Interface edits in a minibinder against ribonuclease VapC

The target was bacterial ribonuclease VapC: MLIDASVILKWFLDEDDSDKAKVIKDGHISGDFTVVIPDIAIYEIGNALKYASEFSIDDVNRSIEELYELSLDIIAPLPDICNVATEIAYQNNITFYDAFYIALAKELELQFFTADAKLYEKTKHLPFVKLLSKLEFTP

The starting design was a 79-residue minibinder: SRREELERELRQLKRALNRVKLQRKLLRVLYRFERERAGRRGGEPSPAITAEYEEDLASLEARIAALEAQIAAVEAELA

A model of the two together, with the target as the first chain:
Amino acid sequence: MLIDASVILKWFLDEDDSDKAKVIKDGHISGDFTVVIPDIAIYEIGNALKYASEFSIDDVNRSIEELYELSLDIIAPLPDICNVATEIAYQNNITFYDAFYIALAKELELQFFTADAKLYEKTKHLPFVKLLSKLEFTP
Amino acid sequence: SRREELERELRQLKRALNRVKLQRKLLRVLYRFERERAGRRGGEPSPAITAEYEEDLASLEARIAALEAQIAAVEAELA
Repeated sequence: MLIDASVILKWFLDEDDSDKAKVIKDGHISGDFTVVIPDIAIYEIGNALKYASEFSIDDVNRSIEELYELSLDIIAPLPDICNVATEIAYQNNITFYDAFYIALAKELELQFFTADAKLYEKTKHLPFVKLLSKLEFTP
Repeated sequence: SRREELERELRQLKRALNRVKLQRKLLRVLYRFERERAGRRGGEPSPAITAEYEEDLASLEARIAALEAQIAAVEAELA
């Protein structure tokens, strides 16, 4: 599965659906499934944590260290995938950054999980785009 | 304990397998783009590009098979 920063942020911030996001984290740690992110996700996470109202410099630094300790599969941008992302951005009226997550998931034949309801509403006609809040986990 | 060591090894092997499978997916995607580029010119990728792809794919397939065998062995010992 491919996930975006909105899902990962729930690992560090106590938010709605953090329990569902934790199942994804635990599944990666156990090796039950593949968790993939593009490298831009790191920049988005760092920026979002910097603006979190309760986060100090040390909290942001520790969170980034923990993220790297998970050893997620991080993918650098590729020209041909960027071309696909351009088409997706125009067709769905979304940012290039959001479109790149979807383009990467499409080309790698992965499910894309997001916690961003606005992104989901704009892209839910794509069958591989999933909303974290709608995910059901049996305890 | 021995069980804890095997469980830790199993997790590490599964993560390694997942990573190599991802590398294989990416290799296939990159070669598909090469084919599309060549097809727009009415041709095929160069023999050198295709040979490198086939060699890299065979290497990844061998690594996957080896990891799958190692996982099966650890799972059998845990059973």

All structures and binding outcomes described here were computational predictions, and none was measured.

The first variant, p.Arg37Met, was predicted to bind more weakly than the starting design, which remained the template, the best design so far and the basis for the next edit. Arg37, on the binder's first helix, had formed a salt bridge with target Asp80. The uncharged methionine made no lasting contact, suggesting that the charge pair mattered.

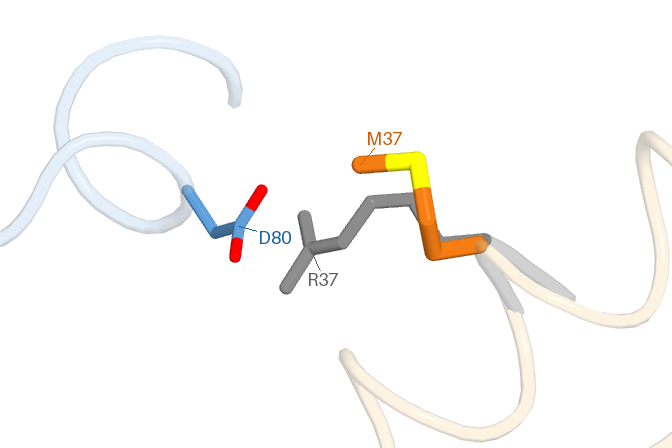
The p.Arg37Met edit near target Asp80, with the old side chain in gray, the new one in orange and the target in blue. In every panel, a dashed line is a polar contact in that particular model; the discussion ignores those that don't recur across predictions.

The paired edits p.Arg15Ala/p.Lys25Arg were computed to be unfavorable. Binder Arg15 had hydrogen-bonded to the backbone of target Ile29, whereas alanine only grazed target Gly31. Arg25 behaved like the lysine before it, resting against target Leu108 and hydrogen-bonding to its backbone. Losing Arg15 seemed the likelier cause, although neither edit was tried alone.

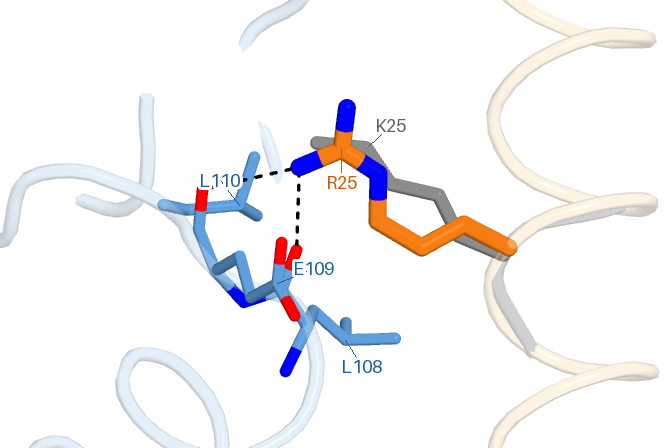
The p.Lys25Arg edit beside target Leu108, Glu109 and Leu110.

With p.Phe33Met/p.Arg37His, the binder was predicted to bind far more weakly. Its Phe33 had lain against target Asp80 and Glu107, and its Arg37 had paired with Asp80. The variant could not be placed reliably on the target, so its contacts were unknown. Removing a broad ring and a positive charge together may have loosened this end of the helix.

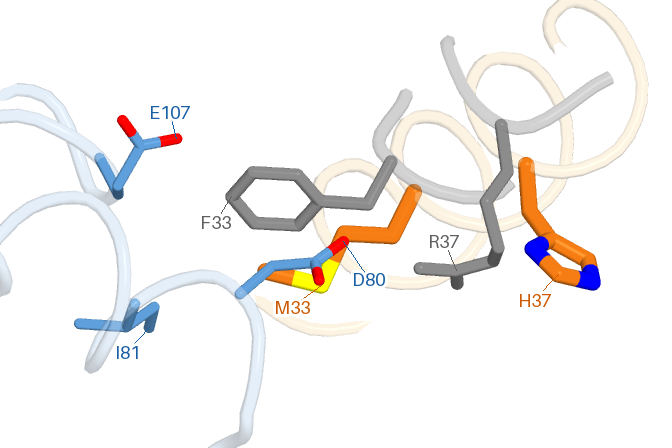
The p.Phe33Met/p.Arg37His edits with target Asp80, Ile81 and Glu107.

The edit p.Asn18Met was predicted to be harmful. Binder Asn18 had made a hydrogen bond to the backbone of Gly31 in a target loop. Methionine lay against target Phe33 and Thr34 instead, but its side chain could not donate a hydrogen bond, and the added packing apparently did not compensate.

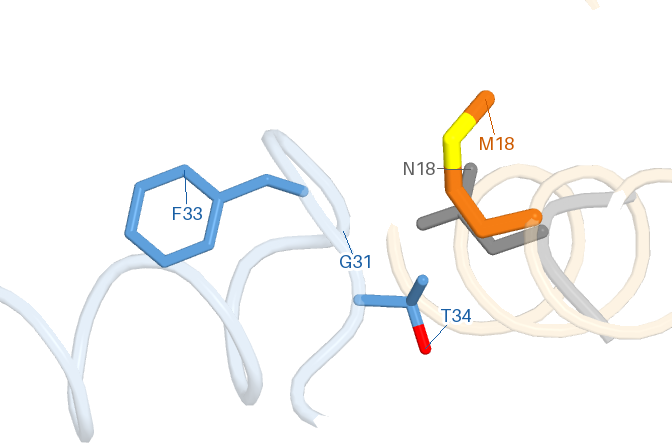
The p.Asn18Met edit near target Gly31, Phe33 and Thr34.

Next came p.Leu26Met, which was predicted to be harmless but no improvement, leaving the template unchanged. Methionine kept the leucine's contact with target Leu108 and also reached target Ile75, while binder Asn18 gained contact with target Thr34. This hydrophobic patch seemed to accept either nonpolar side chain.

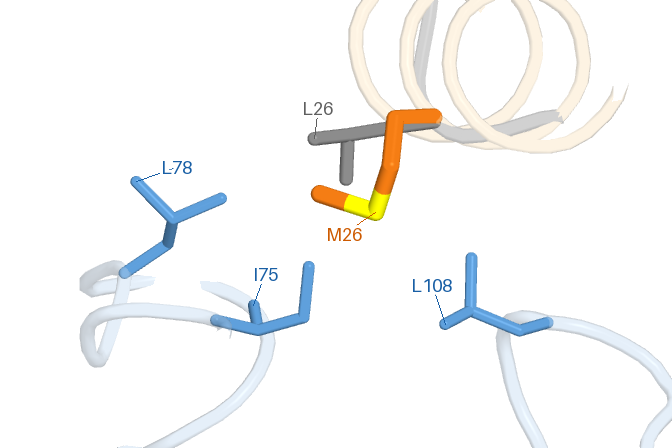
The p.Leu26Met edit among target Ile75, Leu78 and Leu108.

The variant p.Arg11Leu/p.Arg32Lys was predicted to bind more weakly. Binder Leu11 still touched target Ser30, Lys32 preserved the salt bridge to target Glu107, and binder Asn18 gained a hydrogen bond to target Thr34. These contacts did not explain the decline, and the two effects could not be separated.

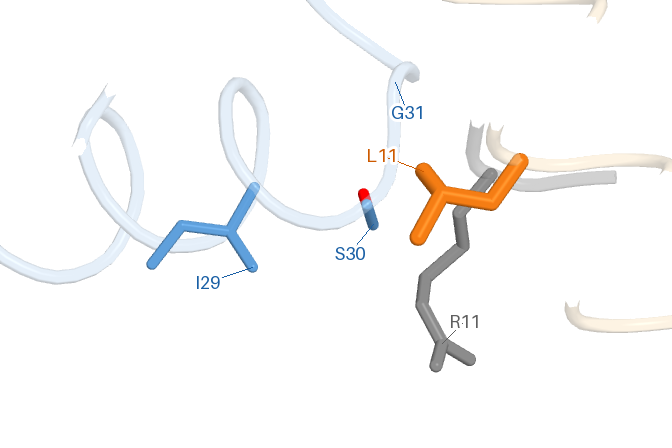
The p.Arg11Leu edit beside target Ile29, Ser30 and Gly31.

Shortening binder residue 18 with p.Asn18Ala was computed to be unfavorable. The hydrogen bond to the backbone of target Gly31 disappeared, leaving only a faint touch on target Thr34. Both a long and a short nonpolar replacement had now fallen short, pointing to the asparagine's amide as the useful feature.

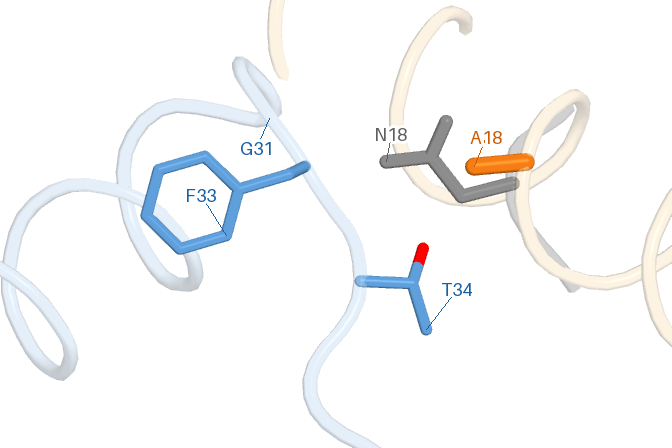
The p.Asn18Ala edit with target Gly31, Phe33 and Thr34.

The edit p.Arg11Tyr was predicted to be harmful. Arginine had rested on target Ser30, but tyrosine found no stable partner, perhaps because its bulky ring fitted poorly at the end of that target helix. A new contact between binder Phe33 and target Val84 was apparently not enough to offset this.

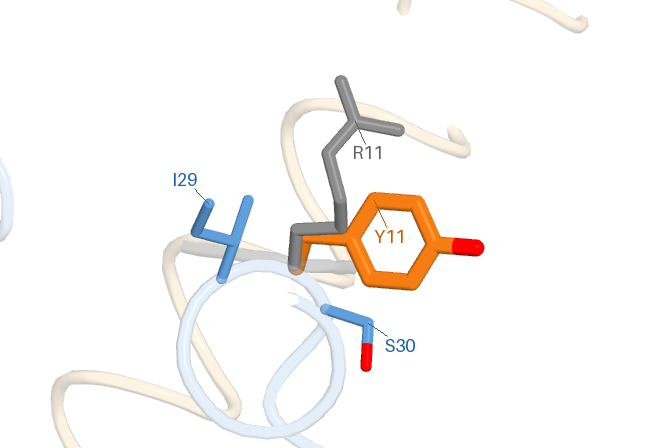
The p.Arg11Tyr edit near target Ile29 and Ser30.

At the same position, p.Arg11Pro was predicted to bind more tightly and became the template. Proline kept the contact with target Ser30, while binder Arg15 gained packing against target His28 and binder Asn18 against target Thr34. Proline usually disturbs helices, but here its compact, constrained ring may have seated the following turns better than the longer side chains had.

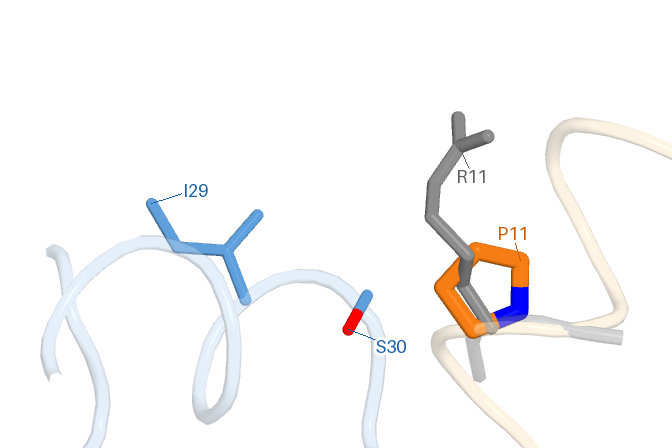
The p.Arg11Pro edit beside target Ile29 and Ser30.

On this template, p.Val29Phe was computed to be strongly unfavorable. Valine had touched target Glu107, and phenylalanine additionally reached target Leu78. Binder Lys25 gained contact with target Leu110, but binder Phe33 came away from Glu107. The new ring may have crowded Phe33, its neighbor one helical turn along.

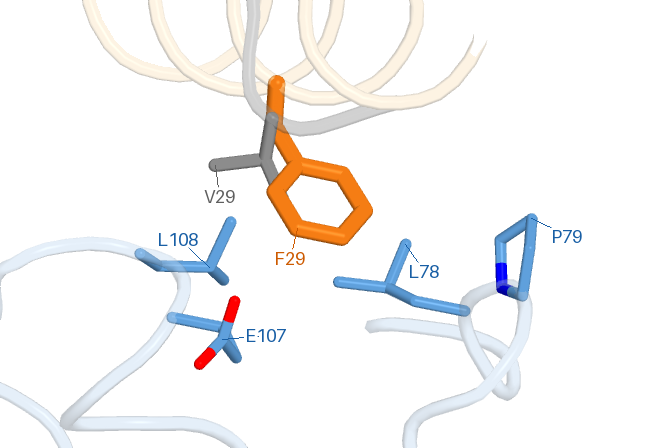
The p.Val29Phe edit with target Leu78, Pro79, Glu107 and Leu108.

The combination p.Arg32Gln/p.Phe33Leu was predicted to bind much more weakly. Neutral Gln32 lost the salt bridge to target Glu107 and formed nothing steady in its place. Leu33 still met target Asp80 but no longer reached Glu107. Although binder Lys25 and Leu26 gained contacts with target Leu108 and Leu78, respectively, the retreat of both edited residues from Glu107 probably cost more.

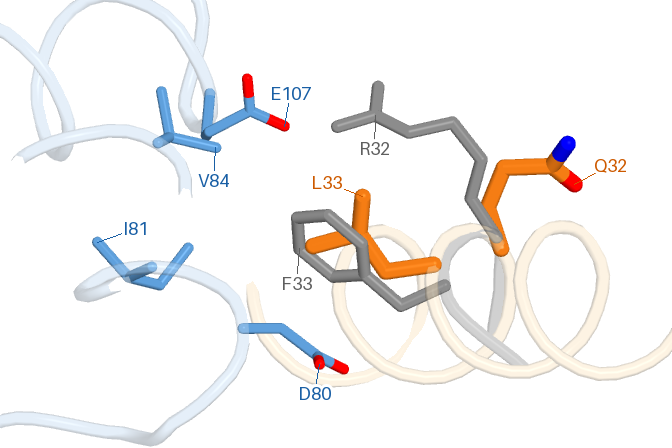
The p.Arg32Gln/p.Phe33Leu edits near target Asp80, Ile81, Val84 and Glu107.

The combination p.Arg19His/p.Leu30Lys was predicted to be helpful, and both edits joined Pro11 in the template. Arg19 had made a salt bridge with target Asp73 and a hydrogen bond to the backbone of target Ser71; histidine replaced these with a hydrogen bond to Asp73. Lys30 lay against target Leu78, which leucine had only brushed, plausibly using the long hydrocarbon part of its side chain. Either edit, or both, could have produced the gain.

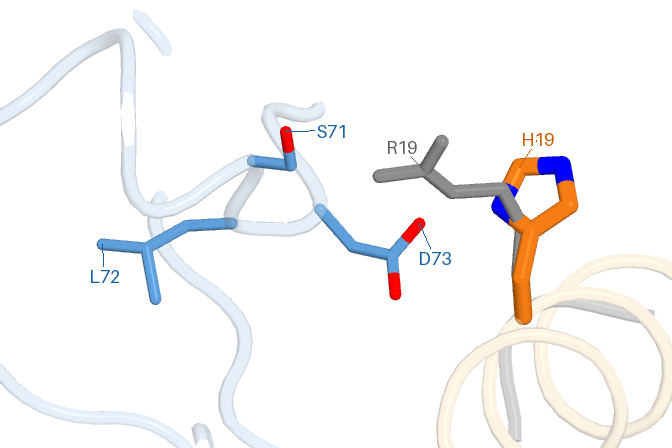
The p.Arg19His edit beside target Ser71, Leu72 and Asp73.

A variant carrying p.Asn18Thr was predicted to bind more weakly. In the template, Asn18 now hydrogen-bonded to target Thr34 and to the backbone of target Gly31 and Phe33. Threonine retained only the packing against Thr34. Polarity alone seemed insufficient, probably because the short hydroxyl side chain lacked the amide's reach and geometry.

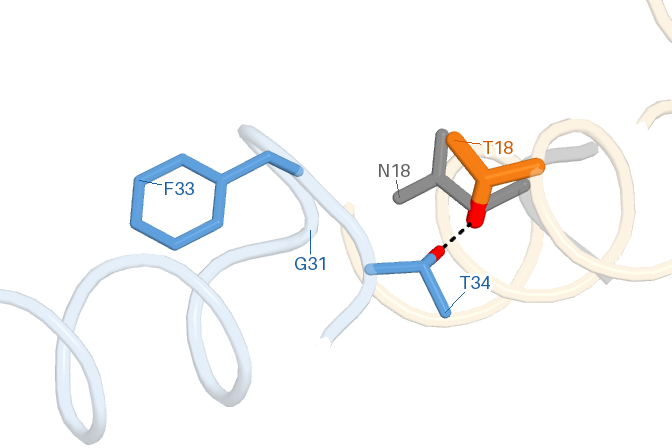
The p.Asn18Thr edit near target Gly31, Phe33 and Thr34.

The edit p.His19Val was predicted to be very harmful. Histidine had hydrogen-bonded to Asp73 on a target strand, whereas valine scarcely reached it, and binder Arg15 also lost its packing against target His28. A short nonpolar group was presumably a poor neighbor for the carboxylate.

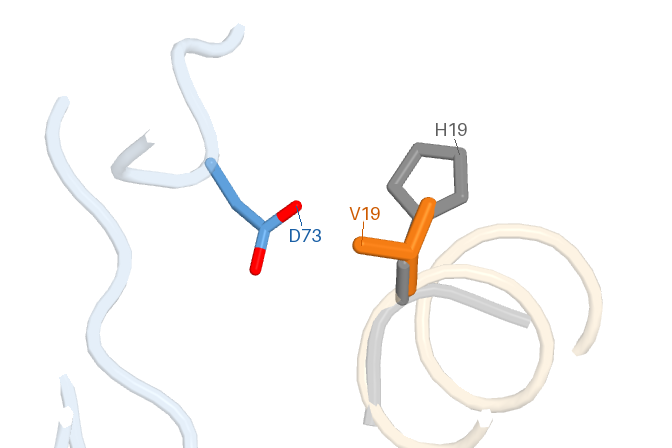
The p.His19Val edit with target Asp73.

With p.Leu22Val, the binder was predicted to bind more tightly, and the edit was carried into the template. Valine sat against the same target strand residues as leucine, Val36 and Asp73, so the contacts did not account for the gain. The smaller side chain may simply have fitted more comfortably.

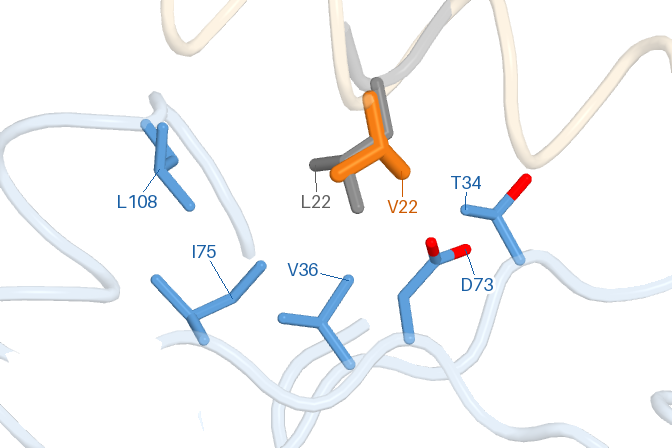
The p.Leu22Val edit among target Thr34, Val36, Asp73, Ile75 and Leu108.

Repeated on the updated template, p.Val29Phe was computed to be highly unfavorable and was not kept. Where valine had met only target Glu107, the ring also reached target Leu78, Asp80 and Ile81. Binder Phe33 again lost its contact with Glu107, supporting the idea that bulk at position 29 displaced a useful neighbor.

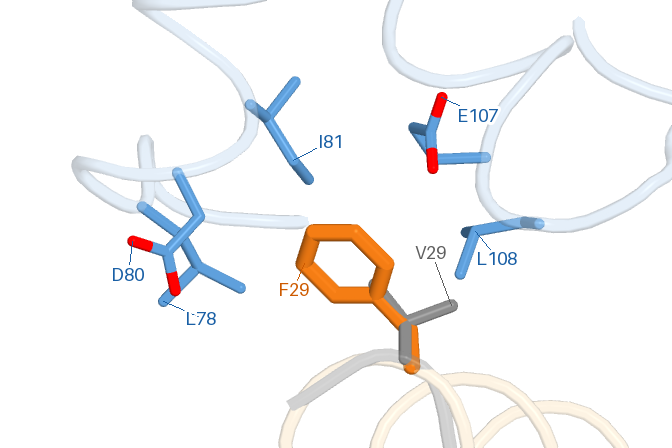
The p.Val29Phe edit with target Leu78, Asp80, Ile81, Glu107 and Leu108.

The best design overall carried p.Arg11Pro/p.Arg19His/p.Leu22Val/p.Leu30Lys. It was predicted to bind far more tightly than the starting design, through a confidently modelled interface.

Its sequence was: SRREELERELPQLKRALNHVKVQRKLLRVKYRFERERAGRRGGEPSPAITAEYEEDLASLEARIAALEAQIAAVEAELA

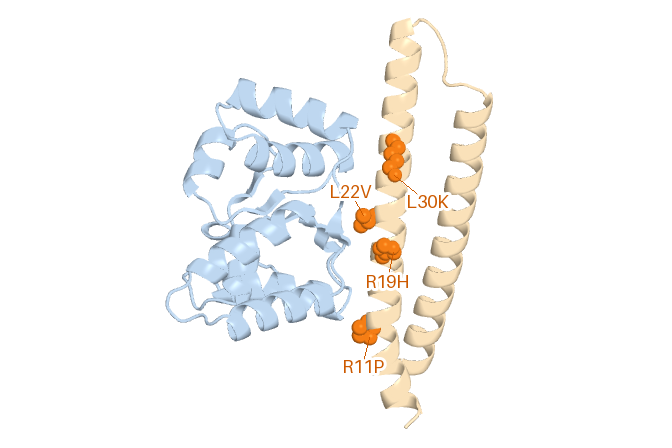
The whole final complex, with the target in pale blue, the binder in pale orange and the side chains that differ from the start as orange spheres.

Taken together, the predictions favored an interface carried by the binder's first helix. Near its beginning, they preferred proline at 11 against target Ser30, asparagine at 18 to hydrogen-bond with target Gly31, Phe33 and Thr34, and a hydrogen-bonding residue such as histidine at 19 facing target Asp73. Binder Arg15, bonded to the backbone of target Ile29, also seemed worth keeping, while binder Lys14, paired with target Asp32, was never varied. In the middle, they favored a compact valine at 22 on target Val36 and accepted leucine or methionine at 26 against target Leu108, whose backbone bonded to binder Lys25. Lysine at 30 fitted against target Leu78, though it was introduced only alongside His19.

Farther along, the predictions favored a small valine at 29, phenylalanine at 33, and arginines at 32 and 37 to pair with target Glu107 and Asp80, with the evidence for 32 and 33 coming from combined edits. They disfavored removing those charges, placing tyrosine at 11, giving up hydrogen bonding at 18 or 19, and putting a bulky phenylalanine at 29, even though it touched more of the target.